Designing a minibinder for a stress-response A/B barrel protein

The target is a stress-response A/B barrel domain-containing protein from Alphaproteobacteria, and the starting design is a 93-residue minibinder.

Target sequence: MTVQHIVMLEFNDGVDEDTRMTSLRAVEGLKDKIDGIERIESGKDFSGRAGEFTHAVIVTMRDREVLSAYGPHPAHKEVQGLLGPVVKTLWVIDFEPS

Starting design: MEYRRVLEVRDGDLLLDAWRGDDGSVLVDLYSERDLVEVWVRLRRGPRGWEVVGSIQPRIRDRELEERFLRFFERNLPPELAREIRRFYERRR

The two are predicted to dock like this:
Amino acid sequence: MTVQHIVMLEFNDGVDEDTRMTSLRAVEGLKDKIDGIERIESGKDFSGRAGEFTHAVIVTMRDREVLSAYGPHPAHKEVQGLLGPVVKTLWVIDFEPS
Amino acid sequence: MEYRRVLEVRDGDLLLDAWRGDDGSVLVDLYSERDLVEVWVRLRRGPRGWEVVGSIQPRIRDRELEERFLRFFERNLPPELAREIRRFYERRR
């Protein structure tokens, strides 16, 4: 059963658009580096209803084993080093579609 | 800004990493393979000591998991950083 790894995030004040996009592209690049990721998409909220959050990332994973390997994966750790300096707040929801 | 990893600790299902930035800030990441939960906090030294200035999962619903994470920080990080992380999470309960 696939796992949907849903992220909502807010960048730090003063992080410019180029840096925001570079960070999100690095996240999207994980699809090519971590086996079992089926899809990664990210985007800017346009609803006006996301509170403080401005961006979202959706990662579709083959199963819970992929999710378990994702966290400690070296490629994910590298992206964490890029994202950490620029993120103010990030929330995660993980679920299996019913 | 460039971050350099300065700590990597694994104990069972818990993986702790820390990075130091050129500005002296510290990013701390803790992941549980058992619970599939990850938290990050970014700390900066201010006039009154260390302060959390960014976070991922700024609230942990499970009190036992939260305490497990906080105690792991206390065992592995400098005391002043661990203390500020505990204050951050307790304030958000």

All structures and effects described here are computed predictions, plausible but untested by experiment. Target residues are always labelled as such; all others belong to the binder.

The binder's sheet lies across the target's helices. Y31 and L36 cover the stretch from target L67 to P72, D17 and D29 form salt bridges with target K77, and E38 hydrogen-bonds to target Q80. W40 and R42 meet target G84 and P85. At the sheet's edge, S55 and Q57 pair backbone to backbone with the target strand carrying K88 and L90, while P58 rests against target T89 and W91.

Each mutant is made from, and compared with, the incumbent: the best design so far.

1. True or false: compared with the starting design, Q57K changes binding very little. Prediction: False; binding deteriorates. In its loop, Q57 hydrogen-bonds to the backbone of target L90 and V92. A positive charge may be unwelcome at this strand edge, but the mutant cannot be placed reliably on the target, so its contacts offer no explanation.

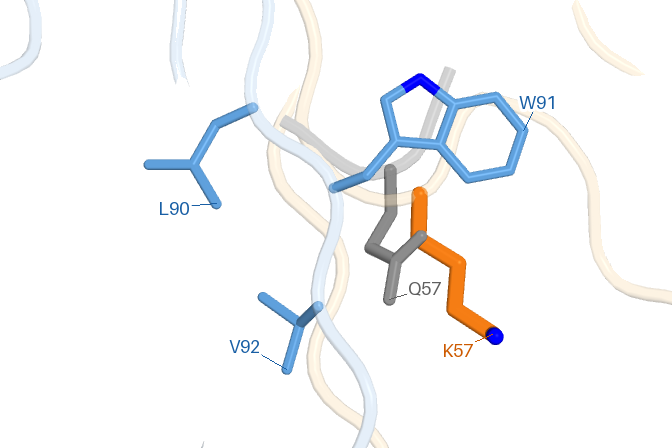
Q57K beside target L90, W91 and V92, with the old side chain gray, the new one orange and target residues blue. Throughout, dashed lines are the polar contacts of just the one model drawn; only those that persist from model to model count as bonds in the text.

2. Does W40R/P58V reduce affinity for the target? Prediction: Yes, affinity seems to decrease. The pair removes an aromatic ring from target G84 and a proline from target T89 and W91. No dependable bound arrangement emerges, and this mutant alone cannot apportion the blame.

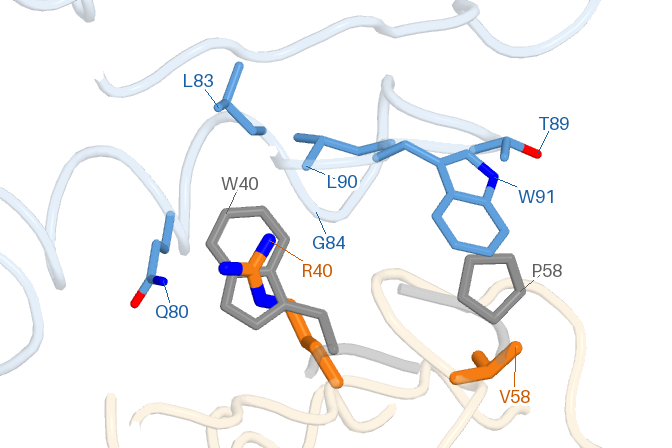
W40R/P58V with target Q80, G84, T89 and W91.

3. How does P58V alone change affinity? Prediction: Probably lowers it. The binder's placement is again uncertain. Valine is also nonpolar but lacks proline's backbone-restraining ring, which may shape this loop to fit target T89 and W91.

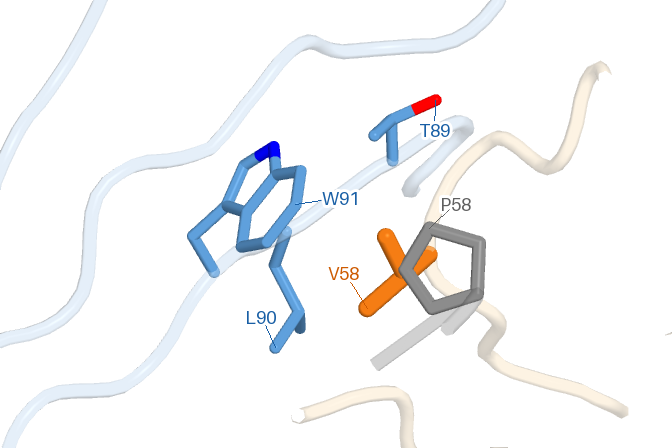
P58V with target T89, L90 and W91.

4. If we introduce Y31W/W40Y, should we expect the binder to improve? Prediction: Yes, improvement expected. On strand 3, W31 gives up tyrosine's hydrogen bond to the backbone of target L67, but keeps touching target G71 and P72 and adds target S68. On strand 4, Y40 covers target G84 as tryptophan does, while L27 loses contact there. The broader ring at 31 may help, though this mutant does not separate the substitutions. Both enter the incumbent.

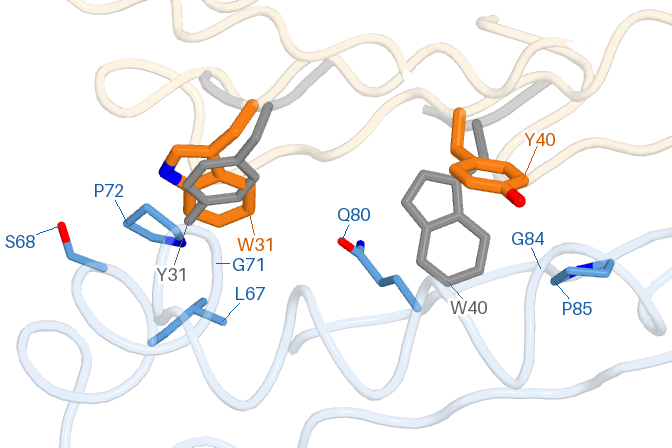
Y31W/W40Y with target L67, S68, G71, P72 and G84.

5. Is R42M worth pursuing for binding? Prediction: No, it binds worse. From strand 4, R42 hydrogen-bonds to target N12 and the backbone of target G84, P85 and V87. Methionine lies against target G84 and P85 but cannot donate those bonds. Their loss probably outweighs a new bond from Y40 to the backbone of target Q80.

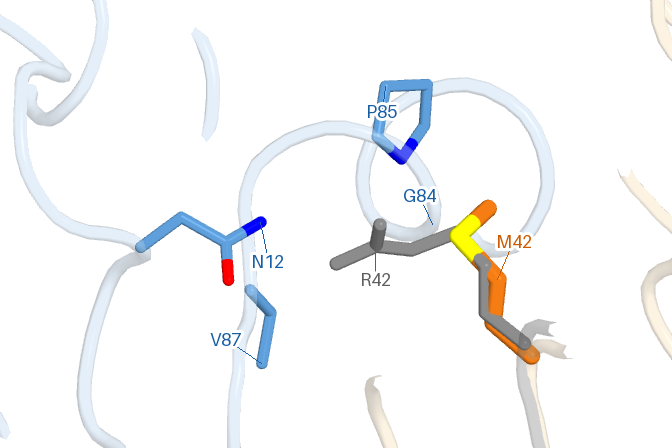
R42M with target N12, G84, P85 and V87.

6. True or false: compared with the incumbent, E38D changes binding very little. Prediction: True. The shorter acid still reaches from strand 4 to hydrogen-bond with target Q80, which may be all this position needs. M1 gains contact with target P85, to no evident benefit. The incumbent keeps E38.

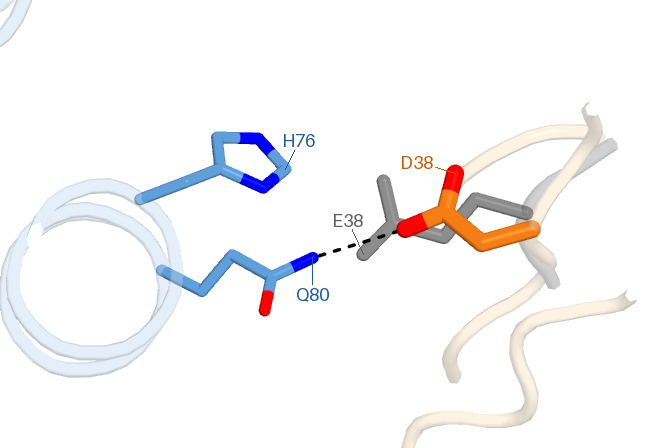
E38D with target H76 and Q80.

7. Does D29F reduce affinity for the target? Prediction: No, affinity seems to increase. On strand 3, aspartate's salt bridge to target K77 and hydrogen bond to target Q80 give way to a ring lying against that glutamine. Burying a carboxylate means stripping away its water, so nonpolar cover may be the better bargain here. D29F is carried forward.

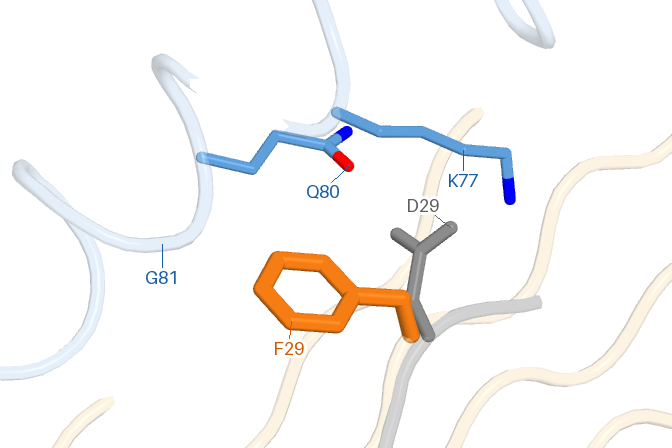
D29F with target K77, Q80 and G81.

8. How does Y40E change affinity? Prediction: Probably lowers it. In the incumbent, Y40 covers target G84 and hydrogen-bonds to its backbone, whereas glutamate only grazes target Q80 and G84. Glycine leaves a flat patch that probably suits a ring. Elsewhere, target K77 gains a salt bridge with E8 but also sits near the like charge of R5.

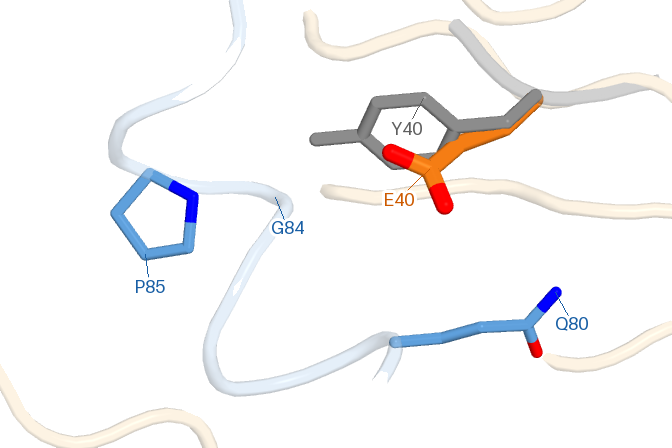
Y40E with target Q80, G84 and P85.

9. If we introduce W31Q, should we expect the binder to improve? Prediction: No, expect a steep decline. W31 spans target L67, G71 and P72, while glutamine retains only the glycine contact. A flexible polar chain seems a poor replacement for the broad indole ring.

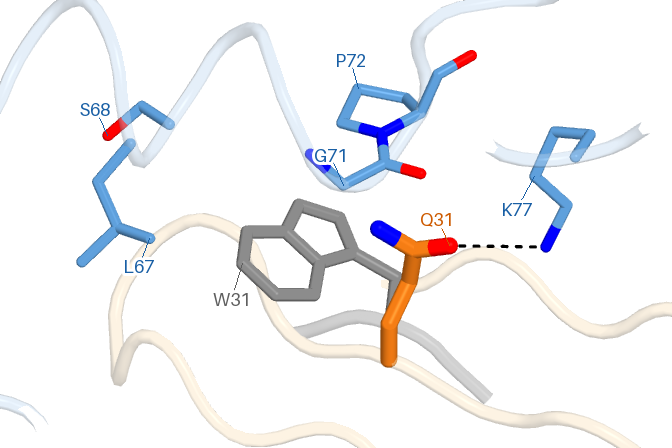
W31Q with target L67, G71 and P72.

10. Is E38Y worth pursuing for binding? Prediction: No, it binds far worse. Tyrosine trades the hydrogen bond to target Q80 for contact with target H76. The lost bond, the added bulk or both may be responsible, and a new salt bridge between E8 and target K77 does not compensate.

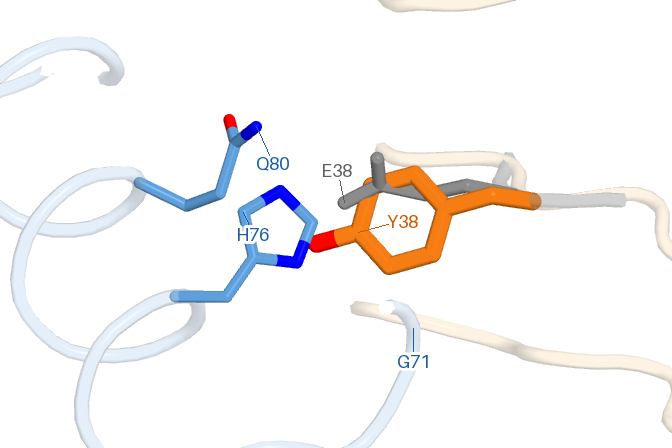
E38Y with target G71, H76 and Q80.

11. True or false: compared with the incumbent, W31Y changes binding very little. Prediction: False; binding deteriorates sharply. The restored tyrosine touches target G71 and P72 but misses target L67. This reversion isolates position 31, suggesting that tryptophan contributes to the gain in mutant 4 and that aromatic character alone is insufficient.

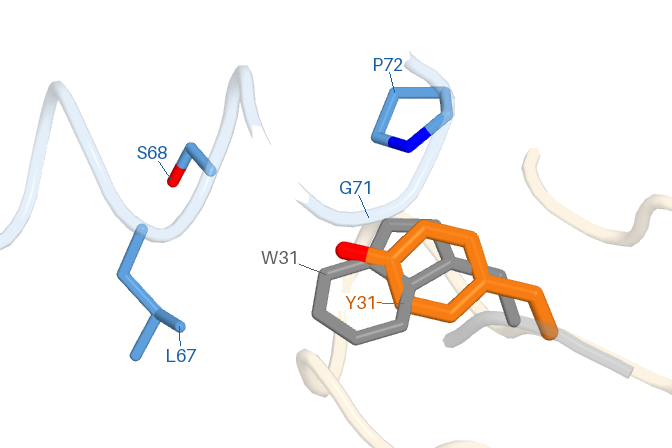
W31Y with target L67, S68, G71 and P72.

12. Does P58A reduce affinity for the target? Prediction: Yes, affinity seems to fall greatly. Proline nestles against target T89 and W91, whereas alanine merely brushes the tryptophan. Since the larger valine also fares poorly, proline's shape and rigidity probably matter beyond its size.

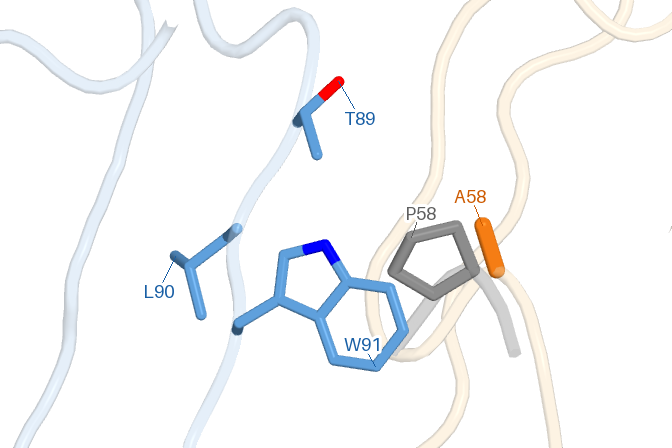
P58A with target T89, L90 and W91.

13. How does W31H change affinity? Prediction: Probably lowers it a great deal. The smaller, more polar ring keeps target P72 but loses target L67 and G71. Like glutamine and tyrosine, histidine appears to cover too little of this surface.

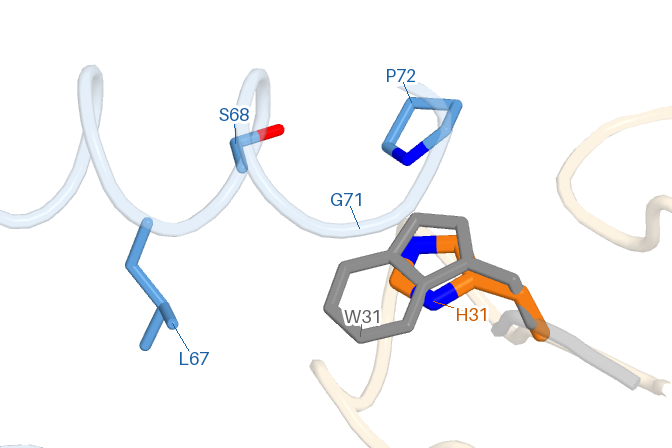
W31H with target L67, S68, G71 and P72.

14. If we introduce L36G/I56L, should we expect the binder to improve? Prediction: No, expect a large decline. On strand 4, L36 presses against target R64, L67 and S68, while glycine only skims target D94. L56 keeps isoleucine's contact with target L90, yet its neighbours S55 and Q57 lose hydrogen bonds to the target backbone at L90 and V92. A missing hydrophobic anchor and disturbed strand pairing are plausible causes, but neither substitution is tested alone.

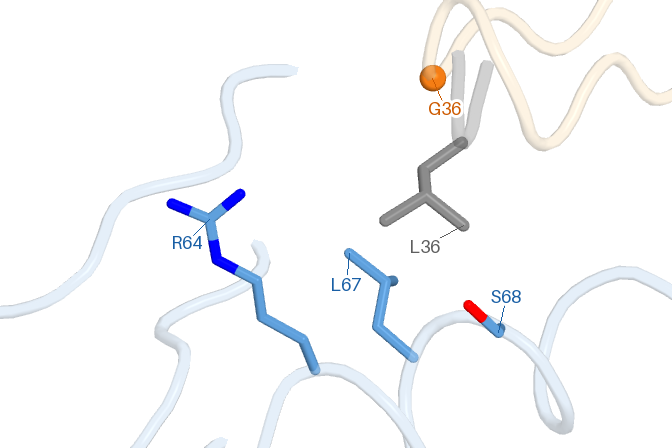
L36G with target R64, L67 and S68.

15. Is Y40R worth pursuing for binding? Prediction: No, it binds much worse. Tyrosine's close fit and hydrogen bond at target G84 give way to glancing contacts with target Q80, L83 and G84, and P58 parts from target T89. Flexible side chains of either charge seem unable to replace the ring.

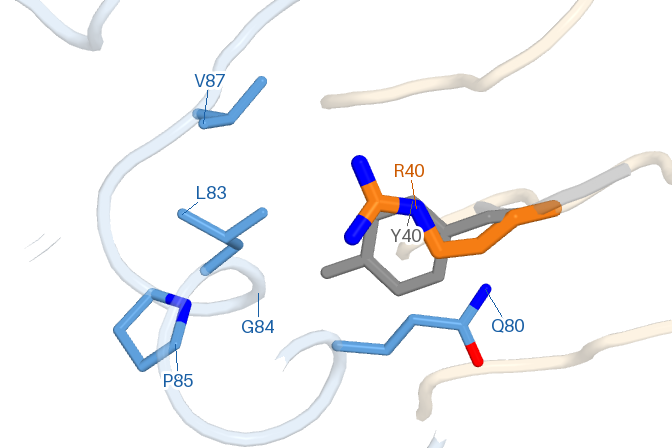
Y40R with target Q80, L83 and G84.

16. True or false: compared with the incumbent, F29L/Y40H changes binding very little. Prediction: False; binding deteriorates severely. L29, like F29, touches target Q80. H40 leaves target G84 to lean on and hydrogen-bond with target Q80, while L27 picks up contact with the glycine. Either smaller side chain could account for the decline.

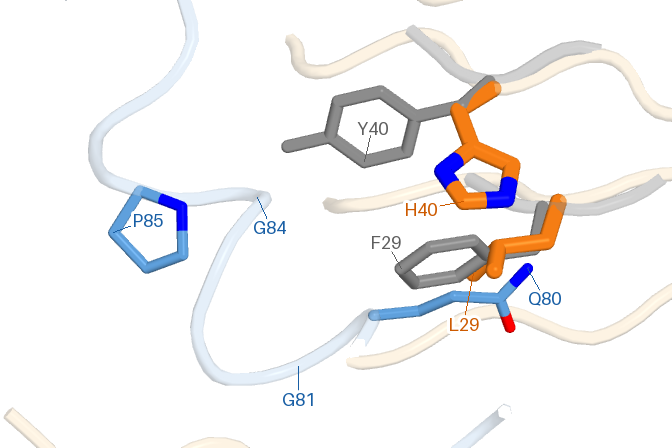
F29L/Y40H with target Q80, G81, G84 and P85.

17. Does I56F reduce affinity for the target? Prediction: No, affinity seems to increase. From strand 5, isoleucine touches only target L90, but phenylalanine also reaches target G84 and V87. The ring likely fills more of the nonpolar space between the target's helix and strand. I56F joins the incumbent.

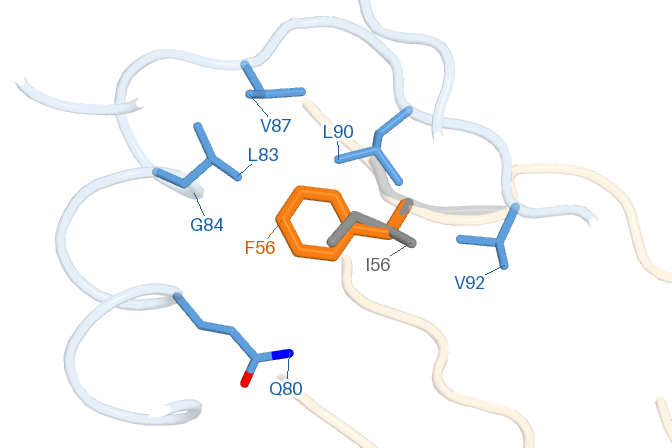
I56F with target G84, V87 and L90.

18. How does Q57E change affinity? Prediction: Probably lowers it. Glutamate preserves the hydrogen bonds to the backbone of target L90 and V92, although F56 slips off target G84. These contacts explain little. Taken with Q57K, the result suggests that this position prefers a neutral side chain.

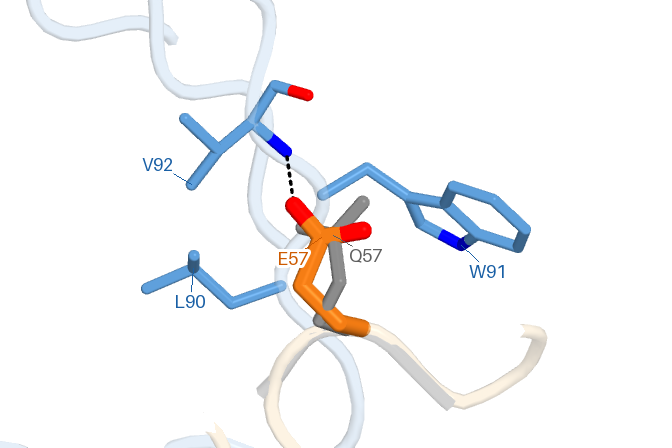
Q57E with target L90, W91 and V92.

19. If we introduce L27M, should we expect the binder to improve? Prediction: Yes, improvement expected. On strand 3, leucine touches target P85, while methionine covers both target G84 and P85. Its longer, unbranched chain may follow the helix end more closely, even though F56 gives up its own contact with target G84. L27M is kept.

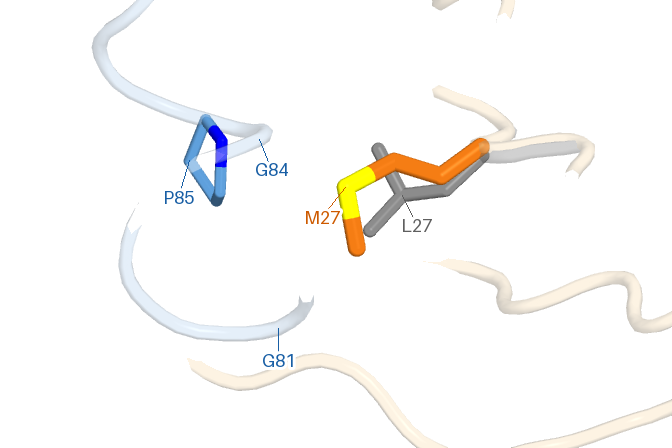
L27M with target G81, G84 and P85.

The best design overall is L27M/D29F/Y31W/W40Y/I56F. It is predicted to bind far better than the starting design, and its interface is modelled with confidence.

Final design: MEYRRVLEVRDGDLLLDAWRGDDGSVMVFLWSERDLVEVYVRLRRGPRGWEVVGSFQPRIRDRELEERFLRFFERNLPPELAREIRRFYERRR

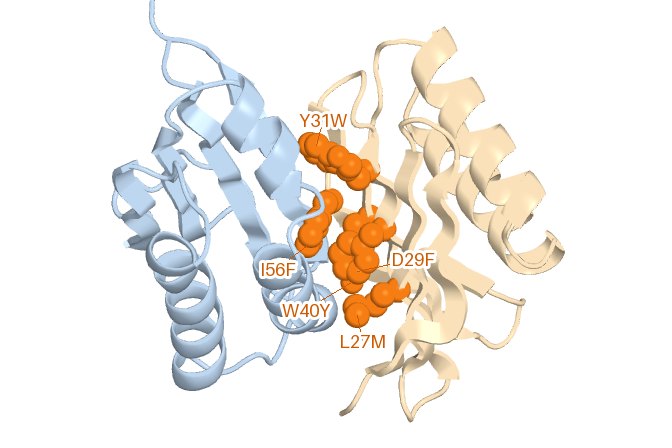
The final complex, with the target pale blue, the binder pale orange and side chains that differ from the start as orange spheres.

The predictions favor broad, largely nonpolar cover over the target's helices: tryptophan at 31 over target G71 and P72, phenylalanine at 29 against target Q80, and tyrosine at 40 with methionine at 27 around target G84. They also favor particular polar partners, namely arginine at 42 for target N12 and the nearby backbone, and an acid of either length at 38 for target Q80. Along the target's strand, they favor intact backbone pairing through 55 and 57, with phenylalanine at 56, neutral glutamine at 57 and proline at 58. Leucine at 36 is probably worth keeping, though that evidence comes from a double substitution.

The predictions argue against smaller side chains at 31, charges at 40 or 57, a bulky ring at 38, losing the hydrogen-bond donors at 42, and replacing the proline at 58.